Researcher: The chemical problem is to cover a β-sheet face where hydrophobic side chains lie among charged ones, without leaving a charge buried and unpaired. The target is an archaeal Lrp/AsnC family transcriptional regulator, and the binder is a nanobody, numbered sequentially along its chain rather than by an antibody scheme.

Target: MTTKGLIGIKALDPDTVIDELEGKDEVVFVAKVDSLHDVVAFVEHENMKALSKFVFFTIRAIPGVKNTETTIMLDE

Starting nanobody: QVQLVESGGGLVQAGGSLRLSCAASGFTSIPKAMAWYRQAPGKEREWVAAINSDGDFIKYADSVKGRFTISRDNAKNTVYLQMNSLKPEDTAVYYCYVRSSGYYWGQGTQVTVSA

Predicted starting complex, target first:
């Protein structure tokens, strides 16, 4: 069982964010968007703690990332 | 050998429907994600919809929400895009995208929506 999250990312250079995230096993997909955020990433982690660490230590550490917004996915 | 074969594109009048298919073969594991992108002449390729391996995470671009439906058949390793209520601004080449251990793109299928 994994924890799934949708991460909205505001970034100065969306292409850099995509390049950094595309290679990560935890990232299911990542795409540039033309909406409230610049990039959206779907991630899967073993638990909530691991997902939070990924957002803080990996995503937010990417140069030019201004803001992130995490939505945790619940069963539909 | 990895192979993506798109089909289902064509010419349709505004308000009509089309169903795109993309059959994926040659993958050694179930793809993490399958998605559709599109590119209109003179524009950048844009993301349209994505679905994960379990089918329990599905997301759409704002411009297509409520009109397009993505689905996948893991037994056939095929992703579909049901496009309803088509508009002229949906005119584009539609590309299948598969994320596995690498990133793979199809050749594209033309969708043309006339007024």

How do they meet?

Modeller: The structures and every shift in binding come from computation, with nothing measured. The binder's framework W47 and CDR2 cover a hydrophobic patch that includes target L6, F29, F42 and M73. Binder D56 pairs with target K4, while CDR3 hydrogen bonds to the target backbone around E22 and V27. Each trial mutates the parent, meaning the best design so far.

Researcher: What does F57→H in CDR2 do?

Modeller: It is predicted to weaken binding greatly. F57 rests on target L6, F42 and M73, whereas the histidine variant has no reliable placement on the target. A smaller, polar ring is probably a poor match for those greasy neighbours.

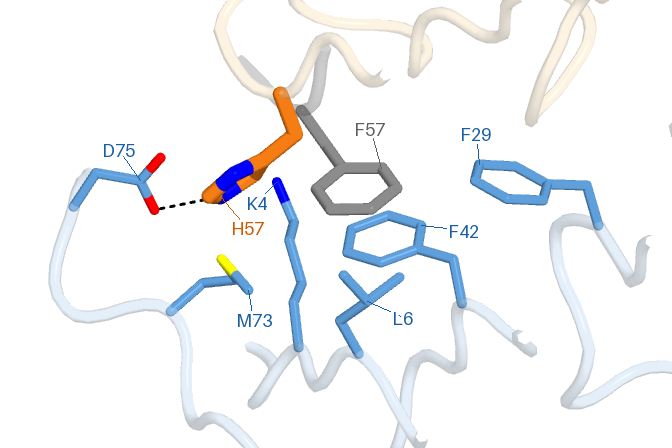
Binder F57→H near target L6, F42 and M73, with the old side chain gray, the new one orange and target residues blue. Throughout, dashed lines are the polar contacts of just the one model drawn; a bond that most other predictions lack is treated as absent in the text.

Researcher: And D56→R, next door?

Modeller: That variant is expected to be a weaker binder. D56 forms a salt bridge with target K4, and with arginine the complex becomes uncertain. Putting a positive charge beside that lysine plausibly turns attraction into repulsion.

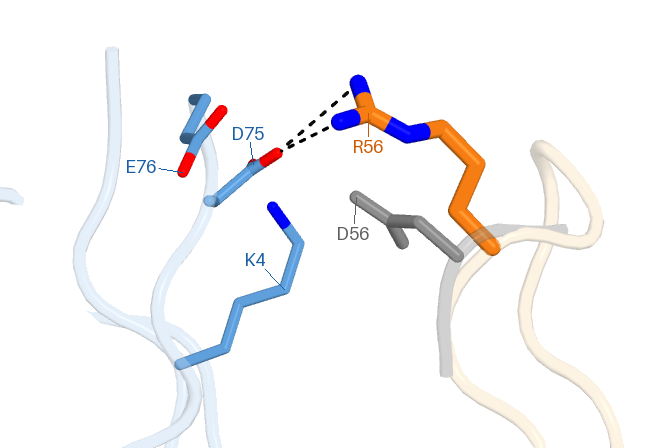
Binder D56→R with target K4, D75 and E76.

Researcher: What about F57→L together with Y103→W in CDR3?

Modeller: The pair is predicted to strengthen binding and becomes the parent. L57 keeps target F42 but trades L6 and M73 for K4 and G5. W103 still lies against target E22, without the tyrosine's backbone hydrogen bond. Elsewhere, binder N52 gains a hydrogen bond to target E44 and binder W47 reaches target V40, while binder K32 and R99 each give up a backbone bond. The interface seems to resettle, and neither mutation can take the credit alone.

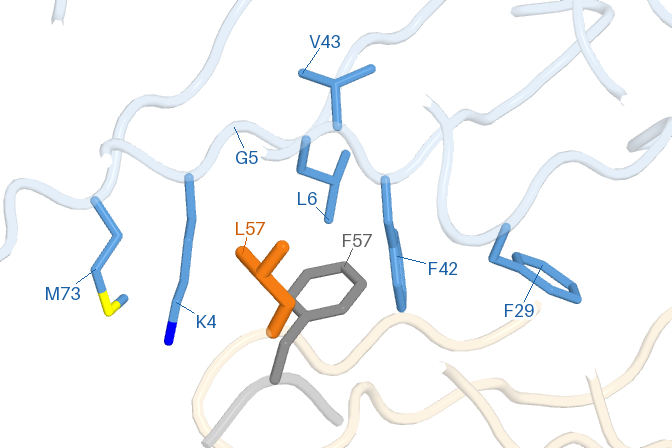
Binder F57→L among target K4, G5, L6, F42 and M73.

Researcher: How does Y97→F, at the base of CDR3, fare?

Modeller: Predicted binding is essentially unchanged, so the parent stays. Either ring leans on target F29, which suggests that the tyrosine hydroxyl contributes little. Binder R99 recovers a hydrogen bond to the backbone of target K24, with no evident benefit.

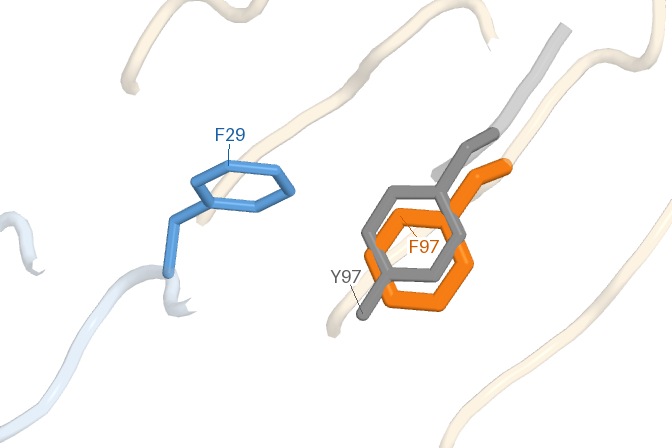
Binder Y97→F beside target F29.

Researcher: Suppose D56→W is combined with R99→H in CDR3.

Modeller: The result is expected to be a far weaker binder. In the parent, D56 pairs with target K4 and R99 hydrogen bonds to the backbone of target V27. The variant has no dependable bound structure. Tryptophan may be too bulky or histidine too short, but the two effects cannot be separated.

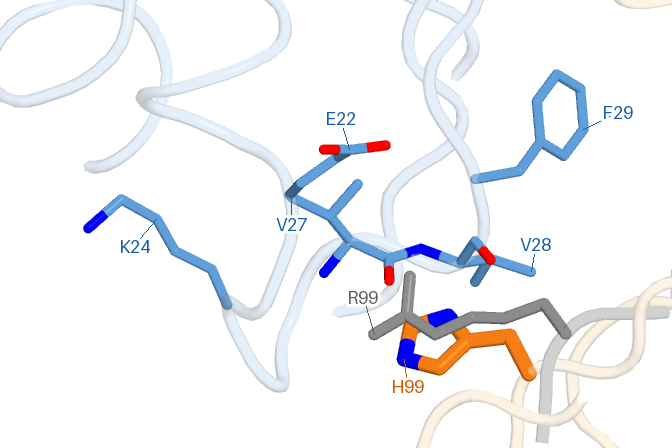
Binder R99→H near target E22, K24 and V27.

Researcher: What happens with N52→G in CDR2?

Modeller: This is predicted to weaken binding sharply, and no convincing complex emerges. Glycine has no side chain to replace the asparagine's hydrogen bond to target E44, and its flexibility may also loosen the loop.

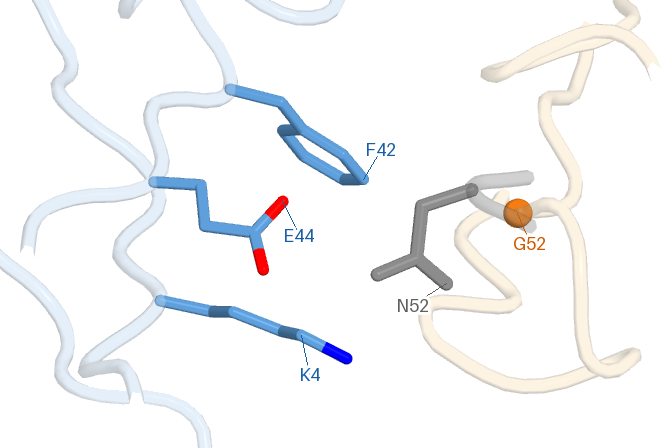
Binder N52→G with target K4, F42 and E44.

Researcher: And D54→Y, in the same loop?

Modeller: The tyrosine variant is expected to be a much weaker binder. D54 makes a salt bridge with target K4 in the parent, which a neutral ring cannot do. The variant's position on the target is unresolved, so the lost charge is a likely cause, though added bulk could matter too.

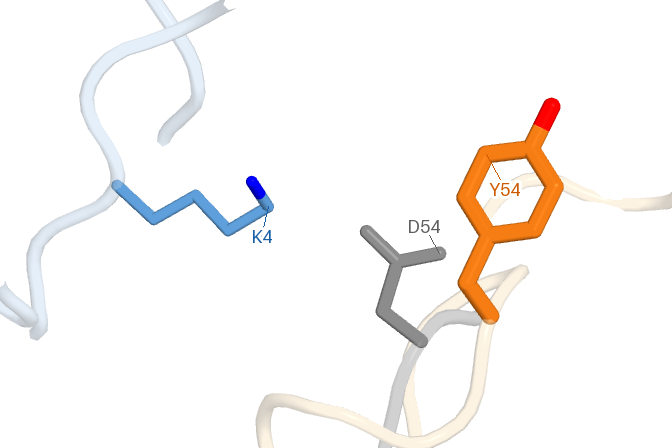
Binder D54→Y beside target K4.

Researcher: What about K59→T, at the end of CDR2?

Modeller: It is predicted to weaken binding severely, and the variant finds no clear way to sit. K59 lies against target L6 and F42. Lysine has a long hydrocarbon stem that can cover such residues, and threonine probably lacks the reach.

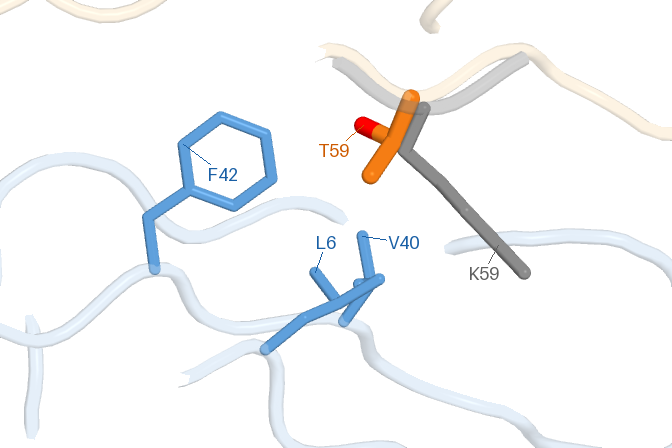
Binder K59→T near target L6, V40 and F42.

Researcher: How does A50→L, at the start of CDR2, turn out?

Modeller: That design is expected to be a far weaker binder. The alanine methyl nestles against target F29 and F42, while leucine yields no trustworthy arrangement. The chemistry is compatible, so I suspect there is too little room.

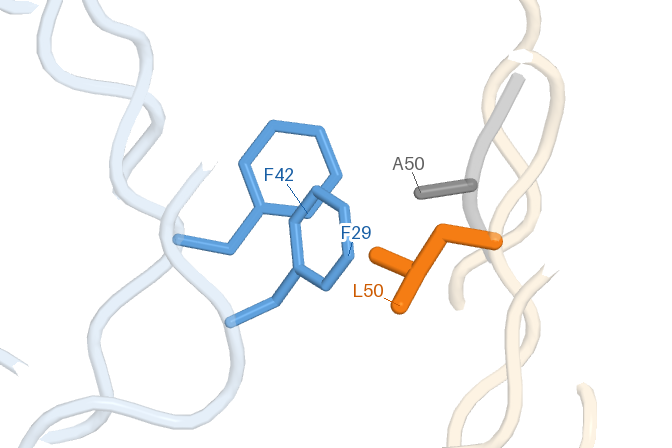
Binder A50→L with target F29 and F42.

Researcher: Back in CDR3, what does Y97→R do?

Modeller: It is predicted to strengthen binding, and this design becomes the parent. Where tyrosine touches target F29, arginine forms a salt bridge with E22 on the target's helix. Binder W103 now meets F29, binder D62 hydrogen bonds to target S35, and binder R99 regains the backbone of target K24. Since phenylalanine makes no difference here, the new charge pair is a plausible source of the gain, perhaps helped by those adjustments.

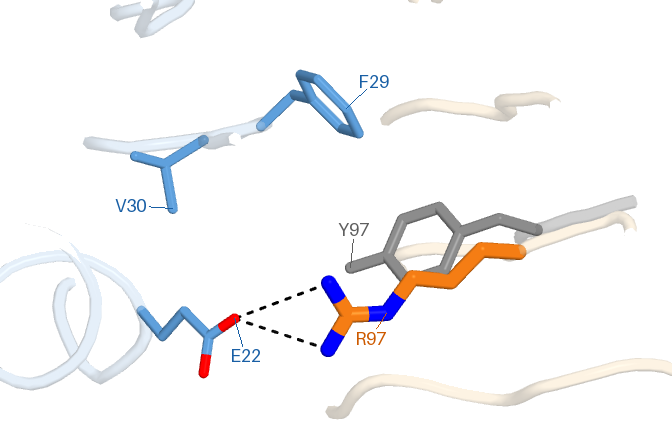
Binder Y97→R with target E22, F29 and V30.

Researcher: What about K59→V?

Modeller: Valine is predicted to weaken binding greatly. It keeps target F42 but touches F29 in place of L6. Binder A33 and A35 lose their hold on target F29, and new contacts around target D25 and V28 apparently fail to compensate. Together with threonine, this suggests that short, β-branched side chains cannot replace the lysine's long stem.

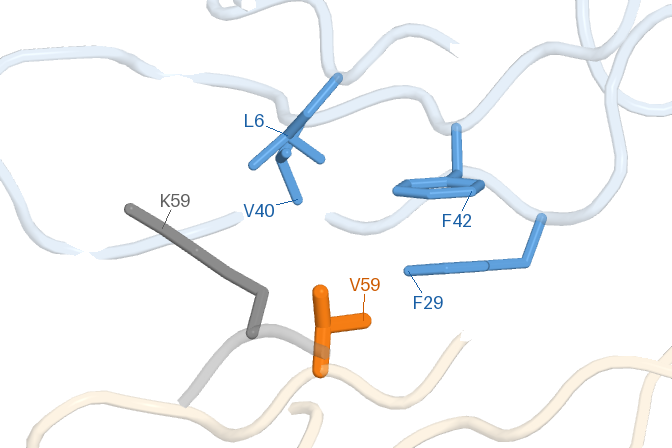
Binder K59→V among target L6, F29, V40 and F42.

Researcher: And the reversal W103→Y?

Modeller: It is predicted to leave binding about the same, so tryptophan stays. Both rings lie against target E22 and F29. Tryptophan hydrogen bonds to the backbone of E22 and tyrosine to that of target V30, while binder K32 picks up a salt bridge with target D25. Either aromatic seems to serve in this parent.

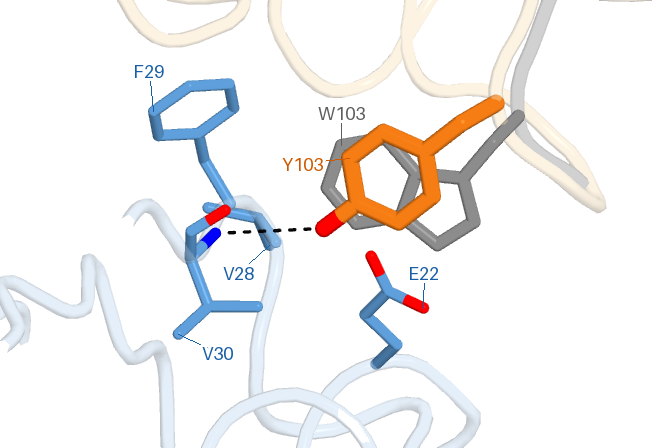
Binder W103→Y beside target E22, V28, F29 and V30.

Researcher: What comes of L57→F with R99→P?

Modeller: The combination is expected to be a much weaker binder. In the parent, L57 fits against target K4, G5, F42 and M73, and R99 bonds to the backbone of target K24 and V27. The variant cannot be placed with confidence. Proline cannot donate those bonds and may distort CDR3, whereas phenylalanine is accommodated in the starting design. That makes proline a suspect, though this trial does not isolate it.

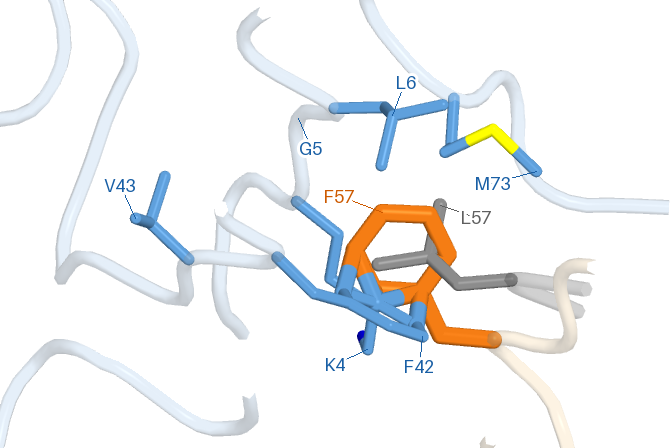
Binder L57→F among target K4, G5, L6, F42 and M73.

Researcher: How about A50→I?

Modeller: Isoleucine is predicted to weaken binding by a wide margin. It keeps target F29 but loses F42. The hydrogen bond from binder N52 to target E44 also disappears, as does the packing of binder D56 on target K4. As with leucine, extra bulk may be wedging CDR2 away from the sheet.

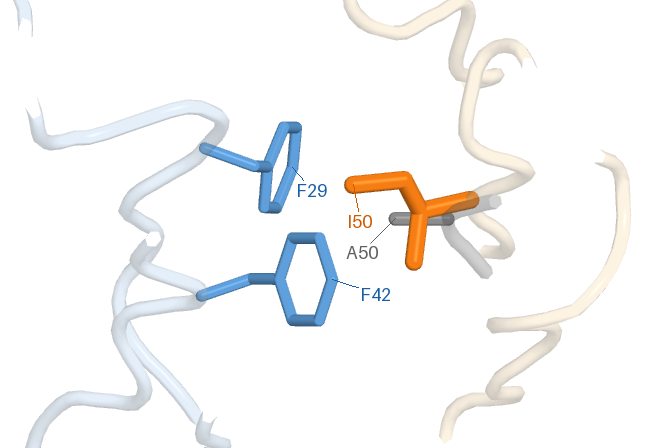
Binder A50→I with target F29 and F42.

Researcher: And D56→I?

Modeller: This variant is expected to be a stronger binder and becomes the parent. The aspartate pairs with target K4, but also sits close to the like charge of target D75. Isoleucine gives up the salt bridge and packs against target K4, M73 and D75. Binder L57 takes over target L6 from binder K59, and binder R99 loses its bond to target K24. With opposite charges flanking this spot, a compact neutral side chain may suit it better than either aspartate or arginine. Binder D54 still pairs with K4.

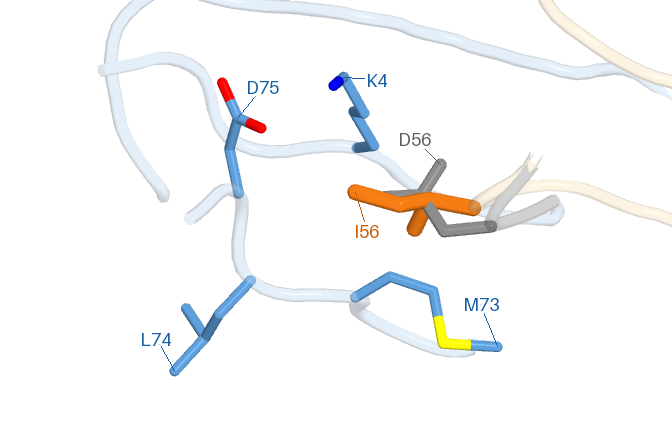
Binder D56→I near target K4, M73 and D75.

Researcher: What about K32→D in CDR1 along with R99→K?

Modeller: Together they are predicted to weaken binding markedly. Binder residue 32 touches target V28 as either lysine or aspartate. K99 only grazes target V27 and V28, without the arginine's hydrogen bond to the V27 backbone, and binder L57 slips off target L6. The lost bond may matter, but so may the charge reversal in CDR1.

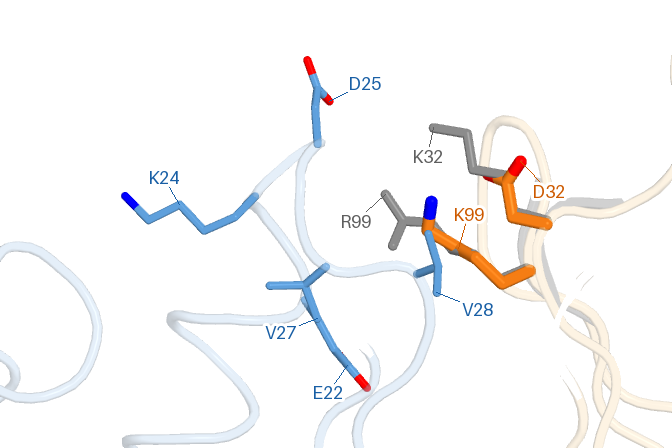
Binder K32→D and R99→K near target E22, D25, V27 and V28.

Researcher: What does L57→A do?

Modeller: The alanine variant is expected to be a far weaker binder. Leucine spans target K4, G5, L6, F42 and M73, while alanine reaches only F42. Neighbouring binder I56 also loses target K4 and M73, and binder D62 lets go of target S35. Taken with histidine, this suggests that the position needs both bulk and nonpolar character.

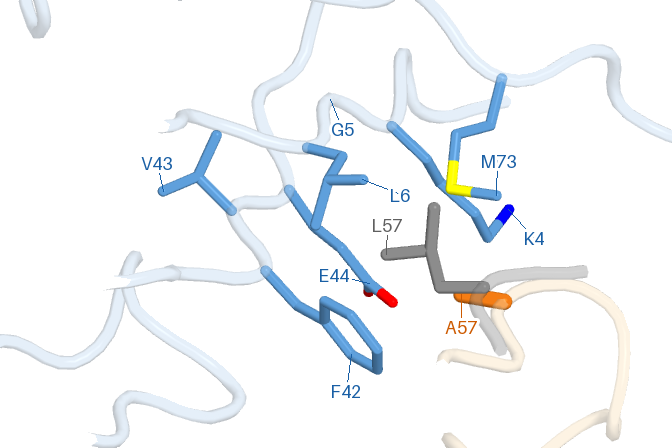
Binder L57→A among target K4, G5, L6, F42 and M73.

Researcher: Which design comes out best overall?

Modeller: The one carrying D56→I, F57→L, Y97→R and Y103→W. It is expected to be a far stronger binder than the starting nanobody, although its modelled interface is only moderately certain.

Final nanobody: QVQLVESGGGLVQAGGSLRLSCAASGFTSIPKAMAWYRQAPGKEREWVAAINSDGILIKYADSVKGRFTISRDNAKNTVYLQMNSLKPEDTAVYYCRVRSSGWYWGQGTQVTVSA

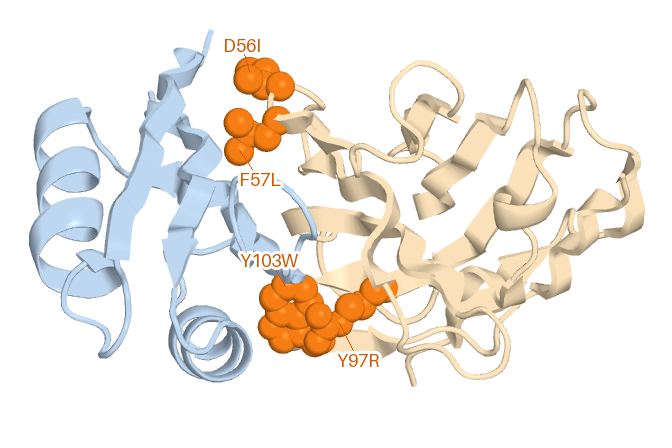
The final complex, with the target pale blue, the binder pale orange and side chains that differ from the start as orange spheres.

Researcher: So what does this target want from a binder?

Modeller: The predictions favor a close nonpolar fit over target L6, F29, F42 and M73. On the binder, that means a small alanine at 50, a substantial hydrophobe such as leucine at 57, a long side chain at 59 and a compact neutral one such as isoleucine at 56. Framework W47, never varied, also covers target F29, and either tryptophan or tyrosine suits binder position 103.

Around that core they favor matched polar partners: binder N52 for target E44, binder D54 for target K4 and binder R97 for target E22. Binder R99, which bonds to the target backbone, looks worth keeping, though it is only ever changed alongside another residue. They disfavor bulk at binder position 50, a polar or tiny side chain at 57, short branched ones at 59, a charge at 56, and stripping 52 or 54 of the group that pairs with the target.